Side-chain replacements in a minibinder against a DUF3850 domain-containing protein

Target, a DUF3850 domain-containing protein: MSTHKLKILPEYYQAAASGNKPFEIRKNDRDYKLGDKLELQEWDGVNYTGKEIHVYVTYILKGGLYGLDKAYCILGTRIIEVIKNEPSKITE

Starting binder: ESLMSILRRLADLARRARTDPEAERRFIALFRRLIKSKYVKGFVRVARGQGDEDIEETPEEREENLISIAVFAALLRLHRRGALQ

The two are predicted to dock like this:
């Protein structure tokens, strides 16, 4: 099992955390495997917000099908944990 | 007809297809038409926009990307069942 840390924009974080987006489409540049963990870290374009969603990979669809670019893949995911930690000591 | 209108139709069918076999058949038929149409390049862009934070998007493109979440969820589900042969 490998762990991959990935950025996710707020609106997509919200969809993933609510269970409405049980997949990720990413460049196939990290040798993703079934059972790998994805730490999806909310990034607002400037800062990490402190919110994360941790998922594991349940399925891998390589690119080249359904109009998807060969450089990309679709990763089926299942939520392990949603992390809503507030900043611990300093806030802006 | 626009890409947005096709995506809205696909998303509606995708949500209904979980419990309605006719909606599933209509989803598959419409999706196959989309990938053979002039709109396929737009659909490829939507797929890339689903999590790639490096892609700058207009407000319209973001709306297309968000609406398509239901479409990709259905595509993955149908693919795993062998329904998209």
């Amino acid at each position: 099992m490998s762990t991959h840390k990935l950025k996710i924009l707020p609106e997509y974080y919200q969809a993933a955390a609510s269970g409405n987006k049980p997949f990720e489409i990413r460049k196939n540049d990290r040798d993703y495997k079934l059972g790998d963990k994805l730490e999806l870290q909310e990034w607002d374009g400037v800062n990490y917000t402190g919110k994360e969603i941790h998922v594991y990979v349940t399925y891998i669809l390589k690119g080249g099908l359904y109009g998807l670019d060969k450089a990309y893949c679709i990763l089926g995911t299942r939520i392990i944990e949603v992390i809503k930690n507030e900043p611990s000591k300093i806030t802006e | 007809e626009s890409l947005m209108s096709i995506l809205r139709r696909l998303a509606d069918l995708a949500r209904r297809a979980r419990t309605d076999p006719e909606a599933e058949r209509r989803f598959i038929a419409l999706f196959r038409r989309l990938i053979k149409s002039k709109y396929v390049k737009g659909f490829v862009r939507v797929a890339r926009g689903q999590g790639d934070e490096d892609i700058e998007e207009t407000p319209e493109e973001r709306e297309e990307n968000l609406i398509s979440i239901a479409v990709f969820a259905a595509l993955l589900r149908l693919h795993r069942r062998g329904a998209l042969q």

Every structure here is a computed model, and every statement about binding is a prediction drawn from it, not a measurement.

Mutant 1. The binder with R48->A/G49->P/L76->Q is predicted to fall far short of its parent, the starting design. In the parent, R48 rests against target Y72, and L76 in helix 4 against target Y59 and I74. The mutant cannot be placed reliably, so its contacts are unknown. Shortening R48, putting proline in helix 3 and making position 76 polar could each contribute.

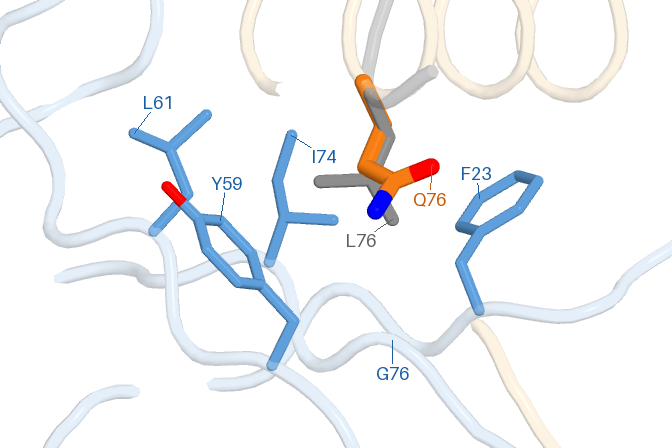
L76->Q overlaid on the parent's pose, with the old side chain gray, the new one orange, and target residues including F23, Y59 and I74 blue. In every panel, a dashed line is a polar contact in that particular model; the text counts only contacts that most of the models share.

Mutant 2. E56->P/I69->Q/F72->I is unfavorable for predicted binding. Loop position 56 has no lasting contact in either form. On helix 4, Q69 still meets target K21 and F23, and I72 still meets target F23 and I25, although binder Q50 leaves I25. A polar amide may be a poorer partner than isoleucine for the F23 ring.

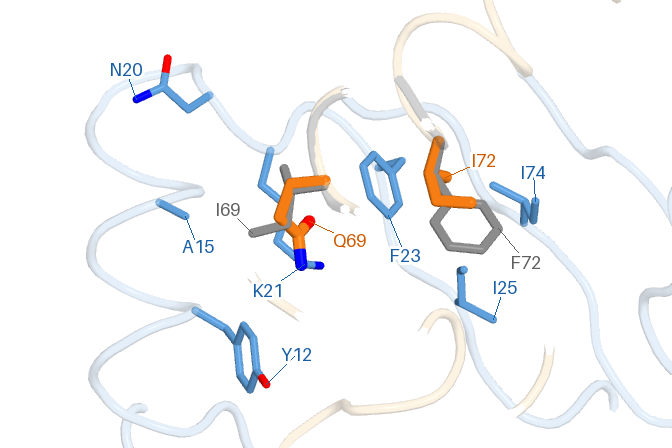
I69->Q/F72->I with target K21, F23 and I25.

Mutant 3. Built from the parent, the A47->L/E57->I/L76->P mutant is modeled as much the weaker binder. No dependable pose emerges. Leucine adds bulk where A47 only grazes target I25 and L68, and isoleucine cannot make E57's hydrogen bond to target Y12. Proline, which lacks a backbone amide hydrogen, probably distorts helix 4.

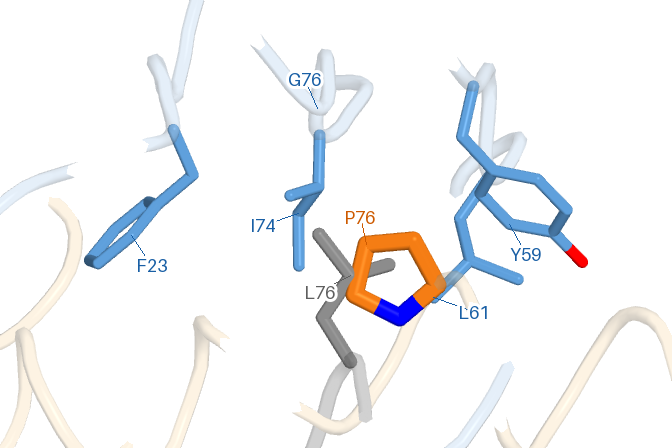
L76->P with target F23, Y59, L61 and I74.

Mutant 4. The binder with A47->I/F72->D/A73->G is expected to underperform the parent badly. Its position on the target is uncertain. The parent's F72 and A73 both cover target F23, so a carboxylate and a glycine plausibly leave that hydrophobic patch without a suitable partner.

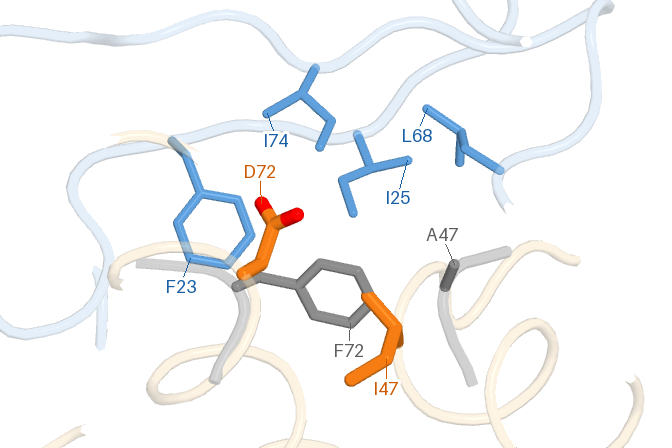
F72->D/A47->I overlaid on the parent's pose, with target F23, I25, L68 and I74.

Mutant 5. F31->W/G49->L/N65->L is computed to be strongly unfavorable for binding. W31 keeps the contact with target Y66, and L65 the one with target Y12. However, Y12 loses its light touch with binder position 49 and its hydrogen bond with binder E57. Disturbance around this tyrosine may matter, but the contacts hardly explain so large a drop.

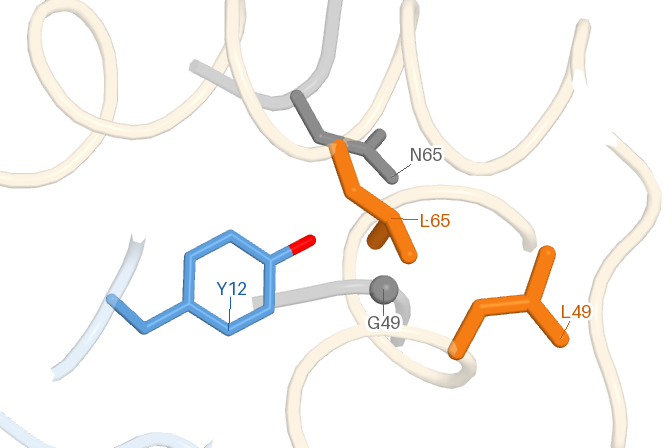
N65->L/G49->L with target Y12.

Mutant 6. Compared with the parent, G51->V/F72->V/R80->N gives the weaker predicted binder. The backbone of G51, in helix 3, hydrogen-bonds to target R26, whereas V51 leans on target K7 and L9 instead. The smaller V72 keeps target F23 but loses I25, and N80 scarcely reaches target Y59. New packing elsewhere apparently fails to compensate.

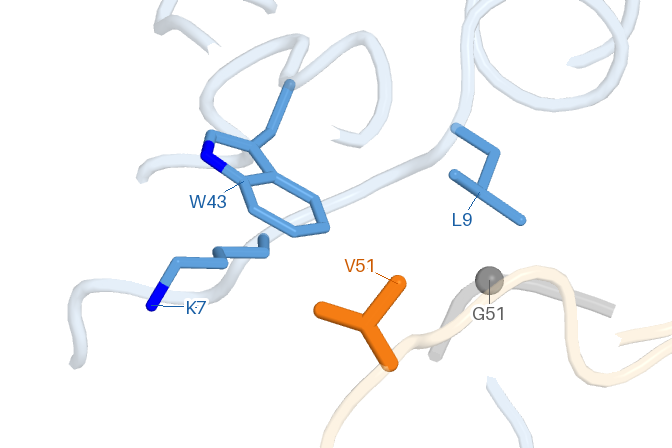
G51->V with target K7, L9 and W43, the parent overlaid on the mutant's pose.

Mutant 7. The binder with F43->G/E53->S/I69->T trails the parent by a wide predicted margin. S53 gives up target K7, T69 retains target F23 but not K21, and binder R48 comes away from target Y72. Glycine may also loosen helix 3, although the F43 it replaces only brushes the target.

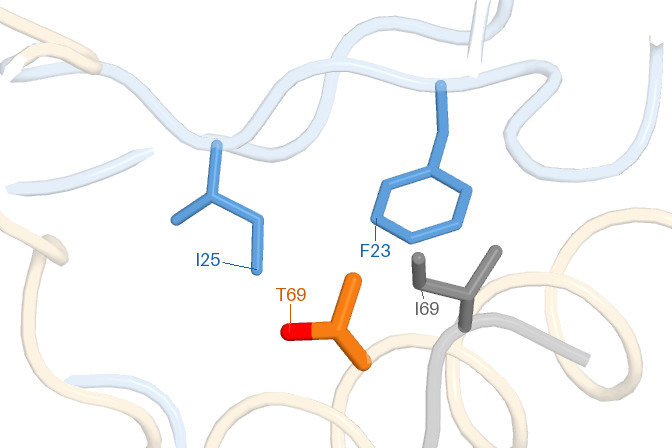
I69->T with target F23 and I25, the parent overlaid on the mutant's pose.

Mutant 8. I69->V/F72->Y/A73->L is predicted to be highly unfavorable for binding. All three original side chains lie against target F23, and the mutant finds no convincing pose. Trimming one while enlarging two may spoil the fit around the ring, even though the chemistry stays largely hydrophobic.

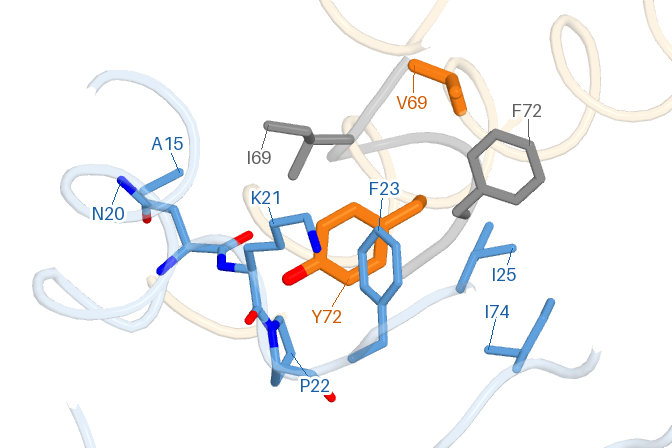
F72->Y/I69->V overlaid on the parent's pose, with target K21, F23, I25 and I74.

Mutant 9. The F31->N/F72->Y/L84->F mutant is expected to bind far more weakly than the parent. Its contacts cannot be assigned with confidence. In the parent, F31 in helix 2 and L84 near the C terminus both touch target Y66. Asparagine offers that ring less surface, while the new hydroxyl at binder position 72 may be awkward beside target F23 and I25.

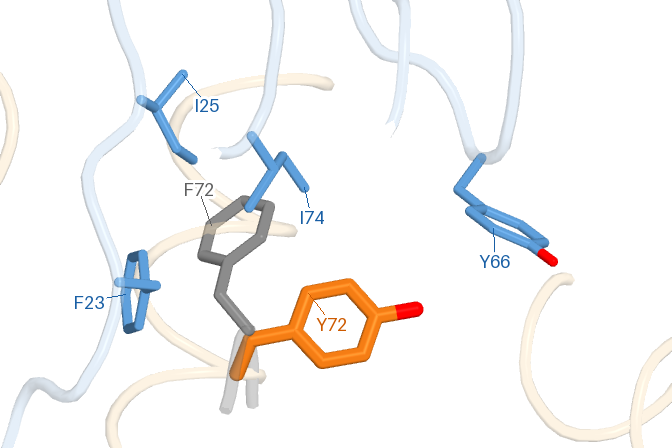
F72->Y overlaid on the parent's pose, with target F23, I25, Y66 and I74.

Mutant 10. The binder with F31->P/I69->E/F72->I greatly underperforms the parent in the model. Without a trustworthy pose, the explanation rests on chemistry: proline may disrupt helix 2, and glutamate brings a charge to where I69 covers target F23.

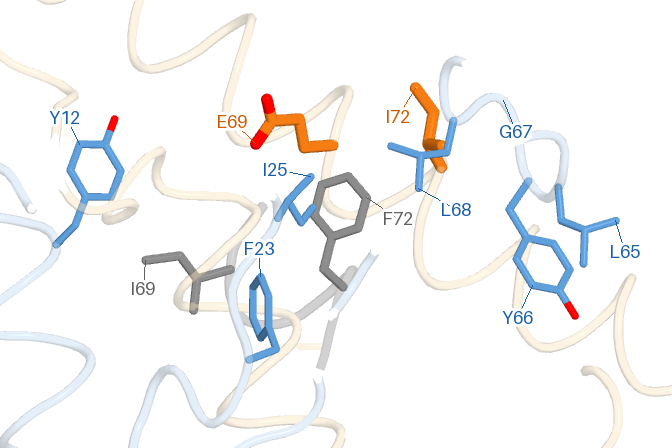
F72->I/I69->E overlaid on the parent's pose, with target Y12, F23, I25 and Y66.

Mutant 11. V40->A/F72->W/R80->Y is favorable for predicted binding, and this mutant becomes the parent. W72 keeps target F23 and I25 and extends to Y66 and I74. Y80 lies against target Y59 as arginine does, and position 40 makes no steady contact either way. Binder Q50 gains a backbone hydrogen bond with target L9, and binder E53 a hydrogen bond to target Y72, while binder H79 loses its bond to Y59. The indole's wider reach is a plausible contributor, though its effect is not isolated.

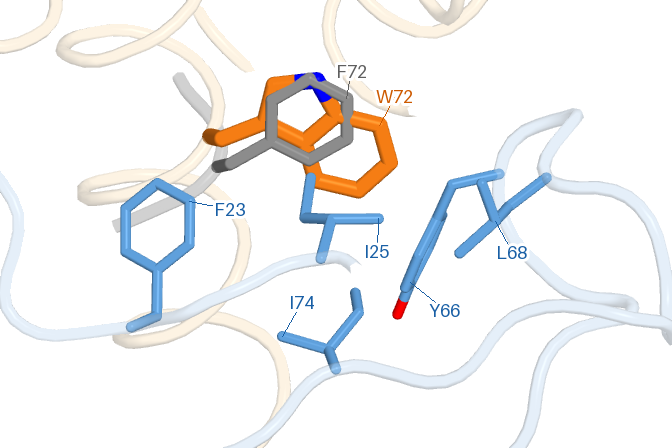
F72->W with target F23, I25, Y66 and I74.

Mutant 12. Made from the new parent, Q50->E/I69->A/L75->I is much the weaker binder by prediction. Q50 hydrogen-bonds with target L9 and K21, whereas E50 merely skims target R26. A69 loses target Y12, and I75 stays on target Y66. The whole binder shifts, suggesting that Q50, I69 or both help to seat it.

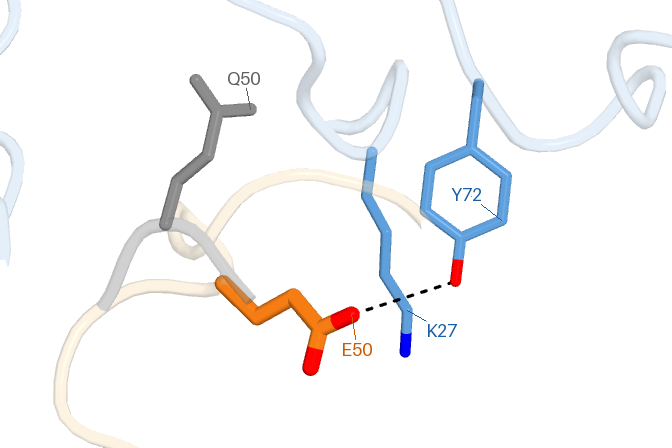
Q50->E with target K27 and Y72, the parent overlaid on the mutant's pose.

Mutant 13. The binder with E53->S/L66->Q/H79->D is predicted to underperform the parent. S53 drops the hydrogen bond to target Y72, while Q66 stays against target E11 and Y12. D79 hydrogen-bonds to target Y59 and Y66 but lacks histidine's packing against L61. Added polar bonding seems not to repay the losses, which include binder Q50's hold on target L9 and Y12.

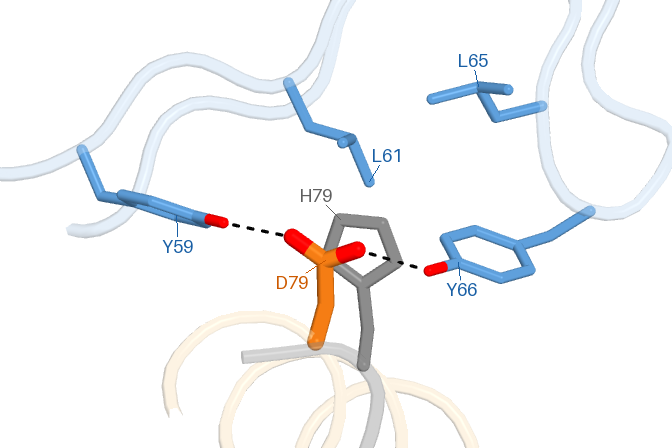
H79->D with target Y59, L61, L65 and Y66.

Mutant 14. F43->Y/L76->Q/Y80->N is very unfavorable for modeled binding. Position 43 remains at the edge of target Y66. Q76 hydrogen-bonds to target Y59 but loses leucine's contact with I74, and N80 nearly lets go of Y59. Binder Q50 also loses its hydrogen bonds. Amides probably cover this largely nonpolar strand surface poorly.

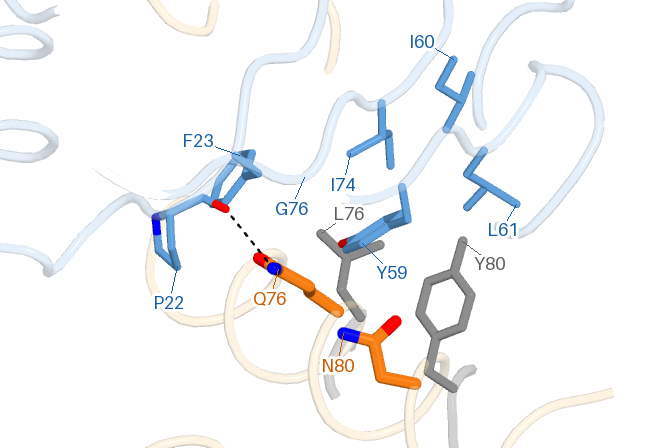
L76->Q/Y80->N with target F23, Y59, L61 and I74.

Mutant 15. Against the parent, A29->E/Q50->G/W72->F is computed to be by far the weaker binder. Position 29 stays clear of the target. G50 loses the hydrogen bonds with target L9 and K21, and F72 no longer reaches target Y66. Since phenylalanine also serves in the starting design, removal of glutamine from helix 3 may be the greater cost.

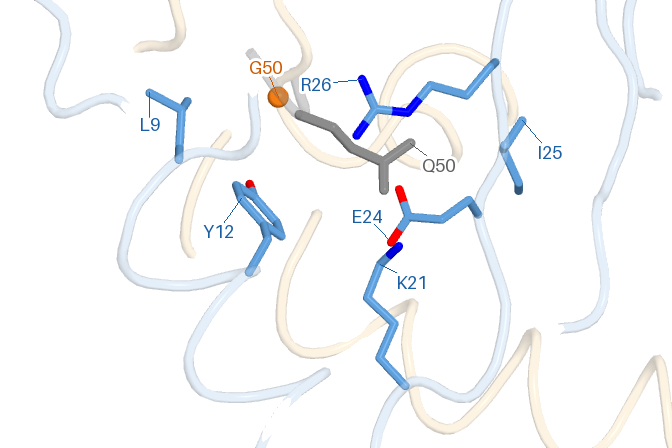
Q50->G with target L9, Y12, K21 and R26.

Mutant 16. The binder with F31->Y/I69->S/Y80->Q ranks far below the parent in predicted binding. Y31 adds a hydrogen bond to the backbone of target Y66, and Q80 stays on target Y59. S69 keeps only F23 from isoleucine's span across target Y12, K21 and F23, so lost hydrophobic bulk is a likely cause.

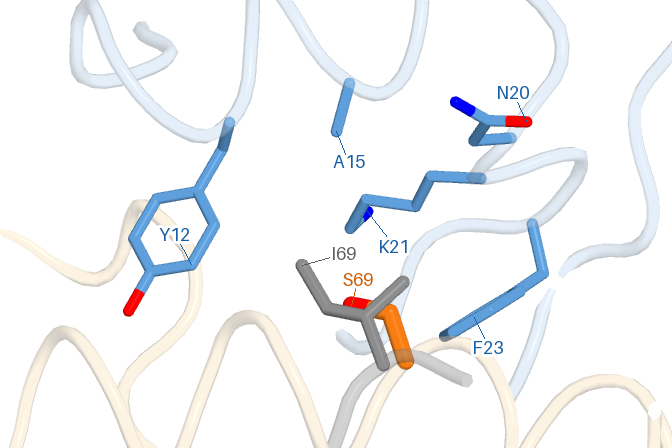
I69->S with target Y12, K21 and F23.

Mutant 17. G49->A/N65->S/Y80->R is predicted to favor binding, and all three replacements pass into the next parent. S65 preserves asparagine's packing against target Y12 and adds a hydrogen bond to it. A49 hardly meets the target but may steady helix 3, and R80 holds target Y59 as tyrosine does. Binder Q50 loses its hydrogen bonds, while binder G51 gains one to target R26 and binder D52 forms a salt bridge with target K27. The benefit may be shared among these changes.

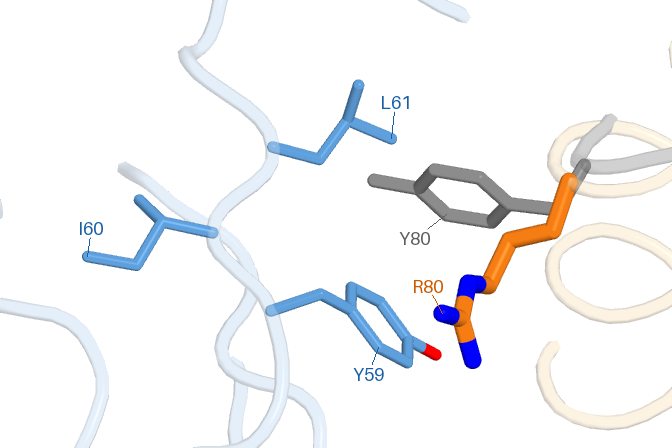
Y80->R with target Y59, I60 and L61.

Mutant 18. Built on that parent, E57->L/W72->I/L75->M is the stronger predicted binder and takes its place. L57 gives up the hydrogen bond to target Y12, and I72 retains only target F23. In return, M75 settles on target Y66, where this parent's L75 makes no steady contact. Binder I35, E53 and A73 gain packing on target Y66, L9 and F23, respectively. Flexible methionine may take over the surface that tryptophan vacates.

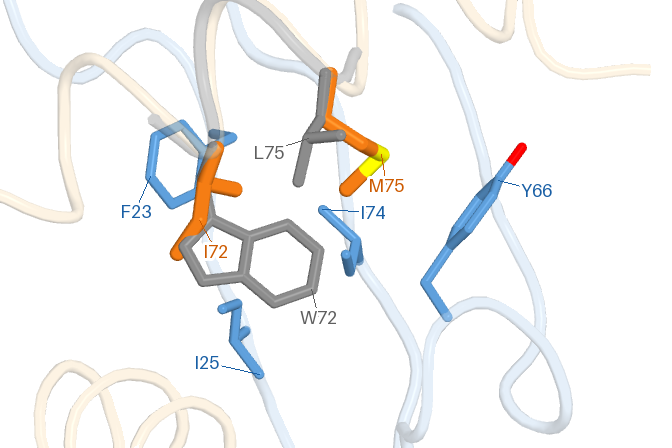
W72->I/L75->M with target F23, I25, Y66 and I74.

Mutant 19. The binder with E53->D/L66->E/I72->L roughly matches the parent in predicted binding and is not carried forward. The shorter D53 loses the salt bridge to target K7, and E66 replaces leucine's packing with a negative charge near target E11. L72 adds target I25 and binder I69 adds target Y12, which may offset those costs.

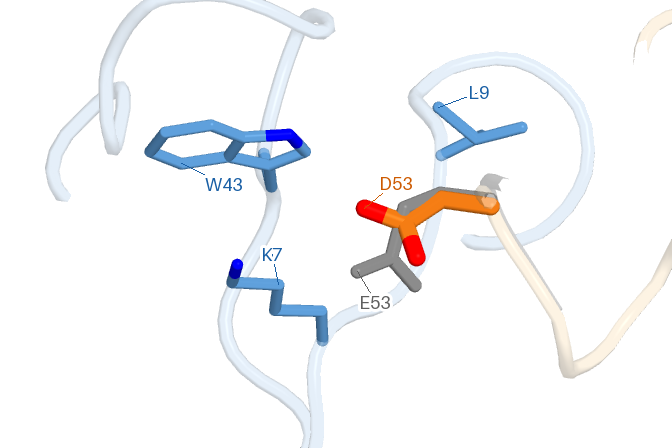
E53->D with target K7, L9 and W43.

The best design overall is mutant 18, which differs from the start by V40->A/G49->A/E57->L/N65->S/F72->I/L75->M and is predicted to bind far better.

Its sequence: ESLMSILRRLADLARRARTDPEAERRFIALFRRLIKSKYAKGFVRVARAQGDEDIELTPEEREESLISIAVIAAMLRLHRRGALQ

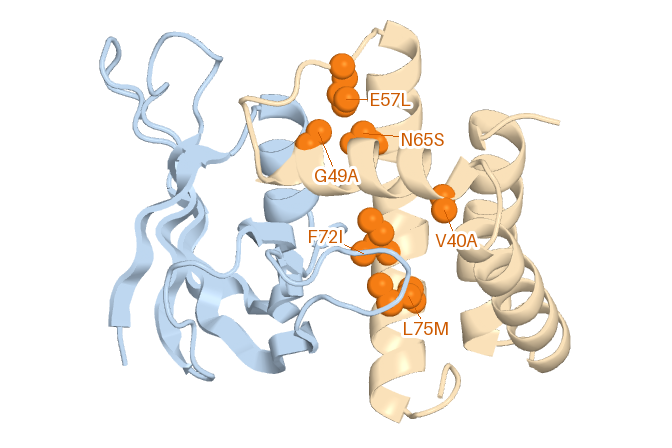
The whole final complex, with the target pale blue, the binder pale orange and side chains that differ from the start as orange spheres.

The predictions favor a hydrophobic face on binder helix 4, with I69, I72, A73 and L76 gathered around target F23. Position 72 accepts phenylalanine, tryptophan, isoleucine or leucine, depending on its neighbors. Target Y66 is best surrounded by nonpolar and aromatic groups, here binder F31, I35, M75, H79 and L84. H79 also hydrogen-bonds to target Y59 and Y66, and arginine or tyrosine at binder position 80 covers Y59. Elsewhere, the models favor binder Q50 against target Y12 and K21, S65 bonded to target Y12, the G51 backbone bonded to target R26, R48 on target Y72, and E53 paired with target K7.

The predictions argue against smaller or polar residues at binder position 69, glutamine at 76, aspartate or tyrosine at 72, replacing F31 or Q50, and proline within the helices. Each mutant combines several replacements, so these preferences are inferred from patterns across the series rather than established one residue at a time.